An aspartate in a loop, just ahead of a helix rich in nonpolar side chains, marks this site on riboflavin synthase. The binder facing it is a helical minibinder of 84 residues. All structures and binding outcomes described here come from computational prediction, and none has been measured.

Target sequence: MFKGIITDIGTVIDIKTCSNSDQIFHIKAQNLLSINRGDSIACSGVCLTVVDIINDVFTVQVSQETMKVTNLNNWKVGKKINLEQAMRLSDRIDGHLVQGHVDKTVQIFAINQNLDSHEIKLSCSQELIKFVAKKGSVTLDGVSLTVNSVTNQEFVVNIIPYTWQNTTFQYNKVDDYLNLEVDMIARYLDQLMQHRYN

Starting binder: SPFTPRDNRQLNRLIERIIERGLAGPSDDEAEDAAYDRDLADLKRLSQLFEDNYESLDLERLGMSRGEAETIRGAVMNMLKAMQ

Backbone model:
């Protein structure tokens, strides 16, 4: 489980393909604390397992299924990524609950700056937009954000200066794809209702 | 504020039960379905009560920070939309 609060920005420094077509990423971090093999880390919102760590470089292996539904398929050496270590059992739940299970990517179609804040407009599929509520929460590249407005296939978030400066949003451009995770409670409610009545 | 600490505890318990049912997966048990329907009705009522009174919440009495209230509101709004 994660809070959707980014604590580090990592850099992809190497990419290898396994014999089973999984991808291996070597990621350099700046502020990893007490990370061990077997730990969970959210990498731009994708919950991944640390399979190795040497100094400030950790290694994750990513399945083809995860590559297919996330923006990790587009990662190249030099890519900046948001990092969050998984919550400990003793951690308080004081935020949005994030699984690190990306539902799909969404595309940025506009970025508008207002003073130091940024408004990002995203295209979202009809199948997922039903889980996106005005004033509700979504997770974009592992960052928990409040939704300002929703239309049929679009939603808008505002990024305050602190979040812009401390996440990879500062490197994003129009047409980039972001990893979307919708609120897990809303997904569970919809799943339970559909099973019973559809 | 009409949204009381008792209401907040009940809302949290309902959210926990919905998470547990979601993790357990779908069920064809009619008794579980009836309990779910009761919980869904209560969840909708308490979620609406929270949102209707959001600007007047007594955060100190509820034992919550402004940041925690904003996060809970995000979940409440998503739940209300899903239950429409």
């Amino acid at each position: 489980m994660f809070k959707g609060i980014i604590t580090d920005i990592g850099t992809v420094i190497d990419i290898k393909t396994c014999s089973n077509s999984d991808q291996i990423f070597h990621i350099k971090a700046q502020n990893l604390l007490s990370i061990n093999r077997g730990d969970s880390i959210a990498c731009s919102g994708v919950c991944l397992t640390v399979v190795d760590i040497i100094n400030d470089v950790f290694t994750v292996q990513v399945s083809q299924e995860t590559m297919k539904v996330t923006n990790l398929n587009n990662w190249k050496v030099g890519k900046k990524i948001n990092l969050e270590q998984a919550m400990r059992l003793s951690d308080r739940i004081d935020g949005h609950l994030v699984q690190g299970h990306v539902d799909k990517t969404v595309q940025i179609f506009a970025i508008n700056q207002n003073l130091d804040s940024h408004e990002i407009k995203l295209s979202c599929s009809q199948e997922l937009i039903k889980f996106v509520a005005k004033k509700g929460s979504v997770t974009l590249d592992g960052v928990s954000l409040t939704v300002n407005s929703v239309t049929n296939q679009e939603f808008v978030v505002n990024i305050i200066p602190y979040t812009w400066q401390n996440t990879t949003f500062q490197y994003n451009k129009v047409d980039d794809y972001l990893n979307l995770e919708v609120d897990m409670i809303a997904r569970y409610l919809d799943q339970l209702m559909q099973h019973r009545y559809n | 504020s009409p949204f009381t600490p008792r209401d907040n505890r009940q809302l949290n318990r309902l959210i926990e039960r919905i998470i547990e049912r979601g993790l357990a997966g779908p069920s064809d048990d009619e008794a579980e379905d009836a309990a779910y329907d009761r919980d869904l009705a209560d969840l909708k009522r308490l979620s609406q009560l929270f949102e209707d009174n959001y600007e007047s919440l007594d955060l100190e009495r509820l034992g919550m920070s402004r940041g925690e209230a904003e996060t809970i509101r995000g979940a409440v709004m998503n739940m209300l939309k899903a239950m429409q």

The aspartate is target Asp183, and the helix after it presents Ile185, Tyr188, Leu189, Leu192 and Arg196. Binder helices 1 and 2 lie against this helix, while helix 3 also reaches the target segments around Gly95 and Lys135. Each mutant is built on, and compared with, the baseline, meaning the best design so far. Mutations always refer to the binder.

Q: What does Gly22Val/Asn78Leu do to the starting binder?

A: The modelled interface deteriorates sharply. Gly22 in helix 1 only grazes target Tyr188 and Leu192, whereas Asn78 in helix 3 hydrogen-bonds to target Asp183 and the backbone of Ser137. Leucine cannot make those bonds, and valine may crowd the space beside glycine. The mutant has no reliable pose, and neither mutation can be blamed alone.

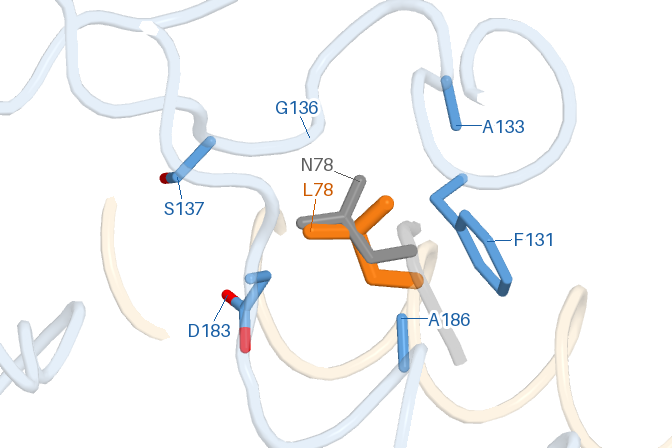
Asn78Leu near target Gly136, Ser137 and Asp183, with the old side chain gray, the new one orange and target residues blue. Throughout, dashed lines are the polar contacts of just the one model drawn; the text counts only contacts that most of the models share.

Q: How does Met77Trp fare?

A: It is predicted to be deleterious. Met77 in helix 3 rests against target Lys135, where a flexible side chain can follow the lysine's hydrocarbon stem. A rigid indole may fit less easily, although the mutant's placement is too uncertain to show this.

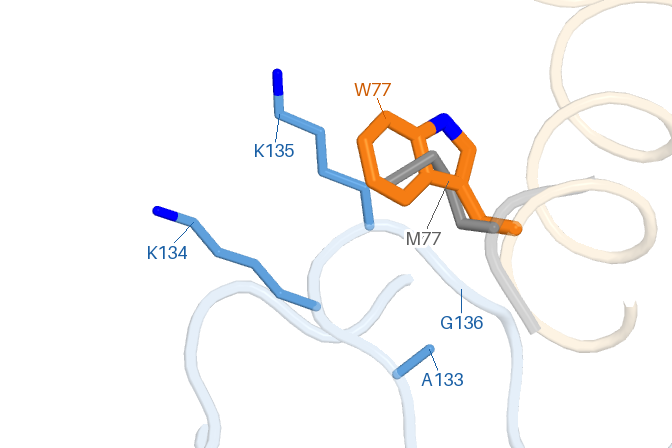
Met77Trp beside target Ala133, Lys134, Lys135 and Gly136.

Q: What about Met77Tyr at the same position?

A: It also comes out behind in the prediction, so methionine stays. The contact with target Lys135 gives way to an uncertain pose. Together, these mutants suggest that a large aromatic ring suits this spot poorly.

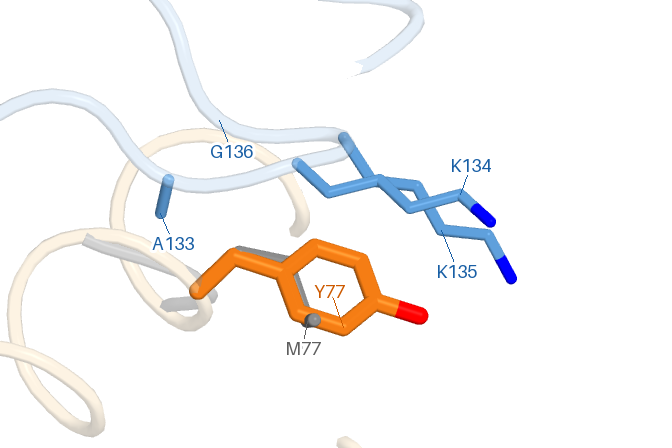
Met77Tyr with target Lys135 and its neighbors Lys134 and Gly136.

Q: What follows from Ala75His?

A: The modelled interface improves greatly, and this mutant becomes the baseline. Ala75 in helix 3 hardly reaches target Asp183. Histidine hydrogen-bonds to that aspartate and to the backbone of target Gly95, and lies against Ile185. Its ring probably suits this boundary between polar and nonpolar surface by filling space while offering nitrogens for bonding.

Elsewhere, binder Tyr36 and Asn78 gain hydrogen bonds to the backbones of target Met193 and Ala133, respectively, and binder Ile18 meets target Leu192. Binder Ile19 and Ala82 lose their packing against target Met184 and Ala186, respectively.

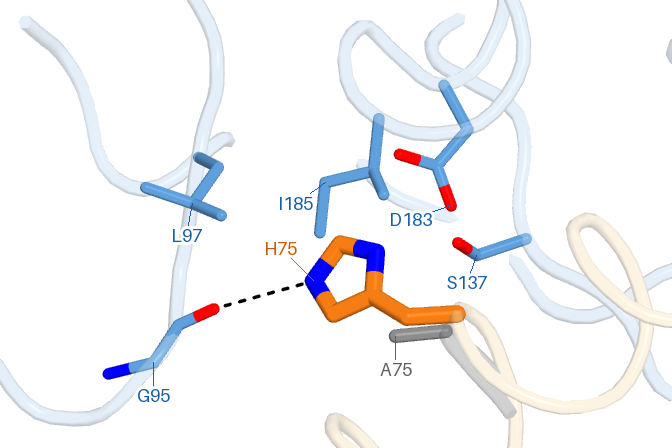
Ala75His among target Gly95, Leu97, Ser137, Asp183 and Ile185.

Q: With His75 in place, what is the effect of Thr71Phe/Ala82Phe?

A: The pair is predicted to destabilize the complex severely. In helix 3, Thr71 sits against target Gly95 and His96, and Ala82 lightly brushes target Ala186, Leu189 and Met193. The mutant cannot be placed with confidence. One or both rings may be too large, but their effects cannot be separated.

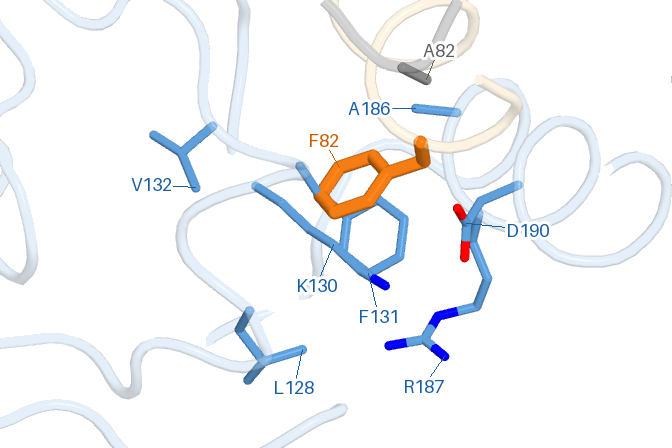
Ala82Phe, overlaid on the baseline pose, near target Phe131, Ala186 and Asp190.

Q: How does the charge reversal Glu68Arg turn out?

A: It is predicted to be very harmful. Glu68 in helix 3 lies at the edge of contact with target Asp94, so a positive charge might seem the natural partner. Yet no dependable pose emerges with arginine, and the contacts do not explain the loss.

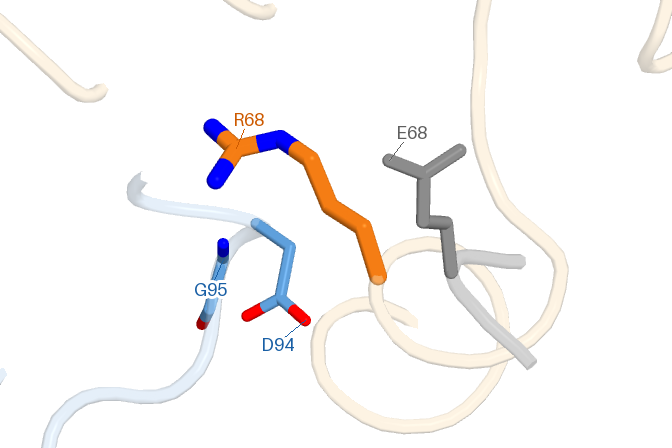
Glu68Arg, overlaid on the baseline pose, beside target Asp94 and Gly95.

Q: What happens with Leu23Gln?

A: It is predicted to be neutral, and the baseline keeps leucine. Either residue at this helix 1 position leans on target Tyr188, suggesting that the contact does not need a fully nonpolar partner. A new hydrogen bond from binder Thr71 to target His96 brings no evident advantage.

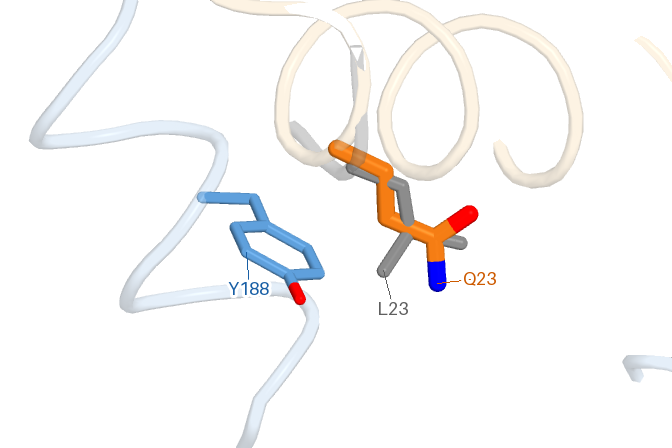
Leu23Gln next to target Tyr188.

Q: How does Ile18Val compare with the baseline?

A: It comes out level in the prediction and is not carried forward. Ile18 in helix 1 touches target Leu189 and Leu192, while valine touches Tyr188 and Leu189. The smaller branched residue appears to trade one nonpolar contact for another.

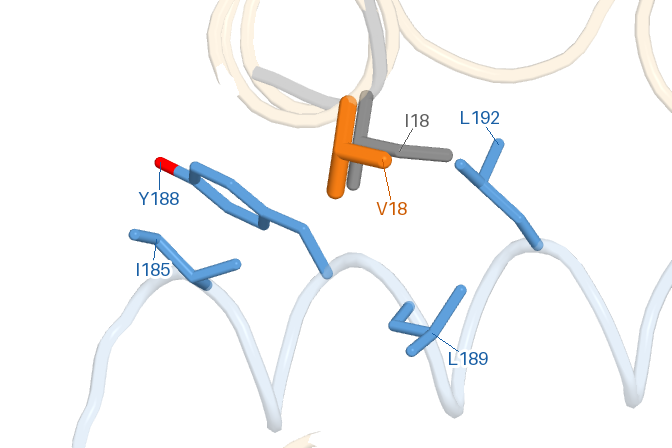
Ile18Val facing target Ile185, Tyr188, Leu189 and Leu192.

Q: What comes of Tyr36Trp/Met77Leu?

A: The modelled interface holds about steady, and the baseline stands. In helix 2, tryptophan keeps tyrosine's contact with target Leu192 but loses the contact with Arg196 and the bond to the Met193 backbone. Leucine, like methionine, lies along target Lys135. Among other shifts, binder Met83 gains target Met193 and binder His75 loses its bond to target Gly95, so gains and losses may cancel.

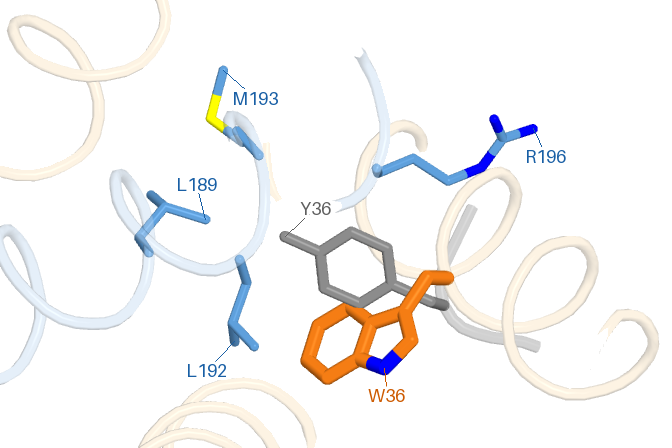
Tyr36Trp alongside target Leu189, Leu192, Met193 and Arg196.

Q: Where does Leu43Phe leave the design?

A: It falls far behind in the prediction. Leu43 in helix 2 meets target Leu189, which binder Ile18, Met79 and Met83 also surround. Such a cluster may have no room for a ring, though the mutant gives no trustworthy pose to confirm it.

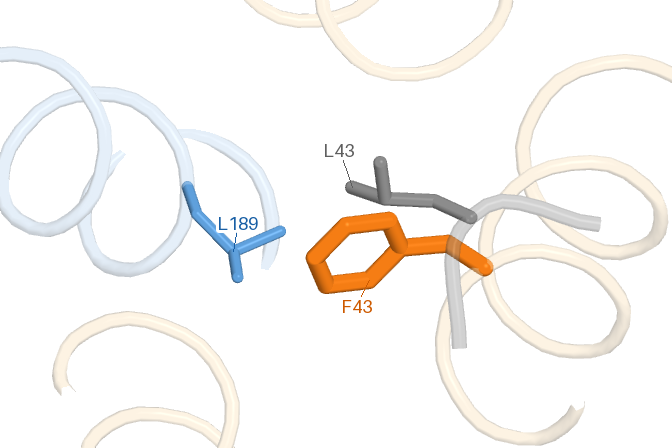
Leu43Phe beside target Leu189.

Q: What does Ala82Val do?

A: It is predicted to be beneficial and joins His75 in the baseline. Where alanine only skims the surface, valine settles against target Phe131, Ala186, Leu189 and Asp190, although binder Ile18 loses touch with target Leu192. A modest increase in size seems to fill a hollow here. Phenylalanine may overfill it, but that substitution appears only together with Thr71Phe.

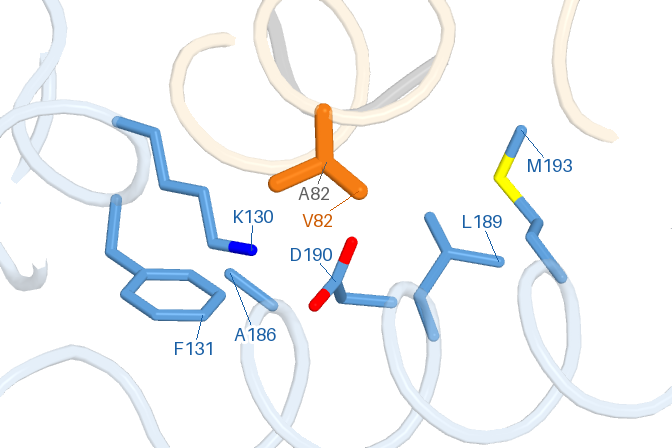
Ala82Val among target Phe131, Ala186, Leu189 and Asp190.

Q: On this baseline, how does Asp33Leu/Tyr36Phe perform?

A: The pair is predicted to stabilize the complex, and both helix 2 mutations are carried forward. Leu33 gives up aspartate's salt bridge to target Arg196 but still lies against that residue. Phe36 keeps tyrosine's contacts with target Leu192 and Arg196 and adds Met193, while binder Ile18 regains target Leu192. Better nonpolar packing may outweigh the lost salt bridge, but neither mutation can take the credit alone.

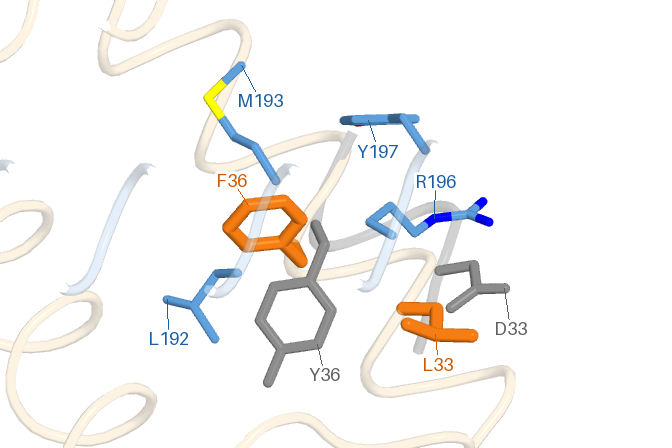
Asp33Leu/Tyr36Phe with target Leu192, Met193, Arg196 and Tyr197.

Q: What is the result of Gly74Ala?

A: It is predicted to be harmless, with no gain, so glycine stays. Gly74 in helix 3 has only glancing contact with target Lys135, Gly136, Ser137 and Asp183. Alanine fits against Gly136 and Ser137, so there seems to be room for a methyl group but little reward for it.

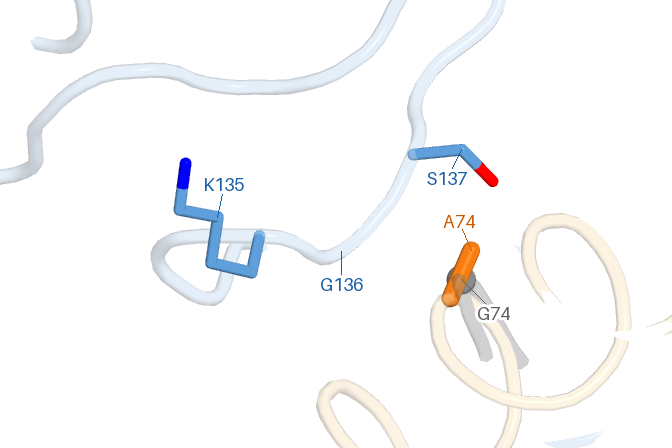
Gly74Ala near target Lys135, Gly136 and Ser137.

Q: And Ile72Leu?

A: The prediction is essentially unchanged, as is the baseline. Ile72 in helix 3 scarcely meets target Ile93, and leucine makes no consistent target contact. The position probably contributes little to the interface directly.

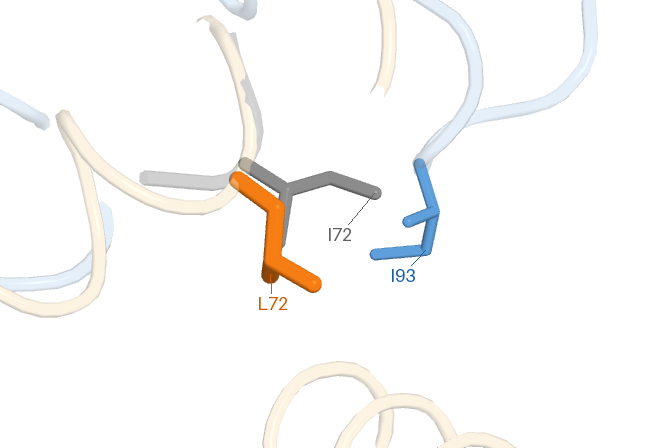
Ile72Leu shown with target Ile93.

Q: How does the complex respond to Phe36Asn?

A: The modelled interface deteriorates, and phenylalanine is retained. Its ring spans target Leu192, Met193 and Arg196, whereas the short, polar asparagine only just reaches Leu192. Target Tyr197 also loses its hydrogen bond with binder Asp37 and its packing with binder Leu40. The ring thus appears to help seat this stretch of helix 2.

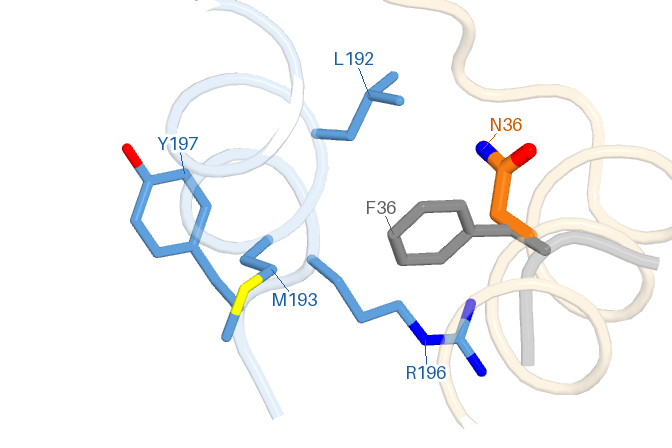
Phe36Asn opposite target Leu192, Met193, Arg196 and Tyr197.

Q: What is the outcome of Arg21Lys?

A: It is predicted to be neutral and is not adopted. Both arginine and lysine at this helix 1 position rest on target Leu192, presumably through the hydrocarbon stem that they have in common.

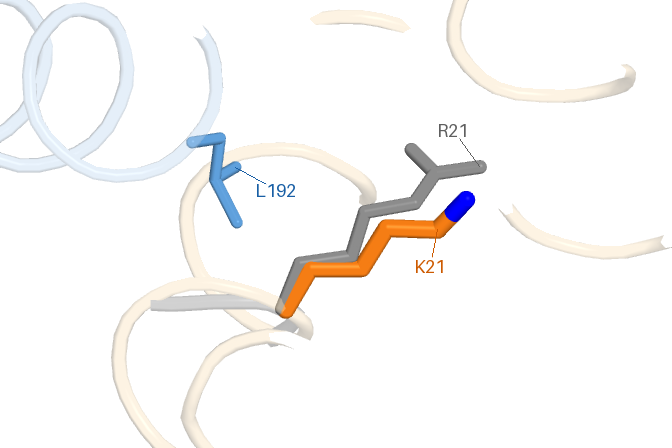
Arg21Lys next to target Leu192.

Q: Which design is best overall?

A: The binder carrying Asp33Leu/Tyr36Phe/Ala75His/Ala82Val is best. It comes out far ahead of the start in the prediction, and its interface is modelled with confidence.

Final binder: SPFTPRDNRQLNRLIERIIERGLAGPSDDEAELAAFDRDLADLKRLSQLFEDNYESLDLERLGMSRGEAETIRGHVMNMLKVMQ

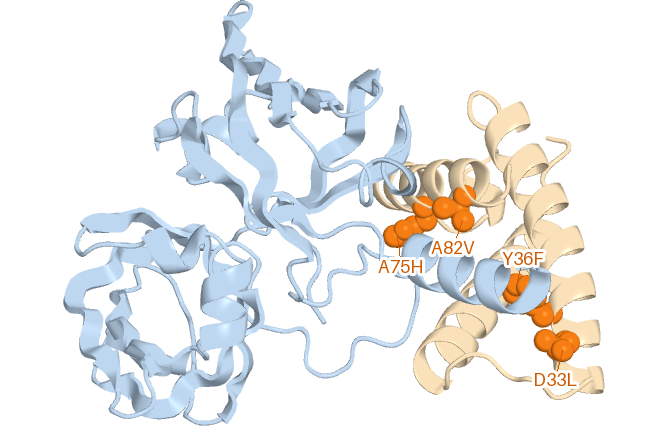
The whole final complex, with the target pale blue, the binder pale orange and the side chains that differ from the start as orange spheres.

Q: What does this target want from a binder?

A: The predictions favor polar partners for target Asp183, set beside closely fitted nonpolar packing. Binder His75, the source of the largest predicted gain, hydrogen-bonds to the aspartate while covering target Ile185. Binder Asn78 bonds to the same aspartate and to nearby target backbone.

Along the target helix, the predictions favor aliphatic residues around Leu189, notably binder Val82 and Leu43, and an aromatic ring at binder position 36, where phenylalanine covers target Leu192, Met193 and Arg196. Leucine at binder position 33 is favored in combination with that phenylalanine. Binder position 77 suits methionine, and apparently leucine, against target Lys135. Binder positions 18, 21, 23, 72 and 74 tolerate the modest changes tried.

The predictions argue against aromatic rings in place of binder Leu43 or Met77, a short polar residue at position 36, and arginine at position 68, despite the acidic target residue nearby. They also disfavor Gly22Val/Asn78Leu and Thr71Phe/Ala82Phe, each judged only as a pair.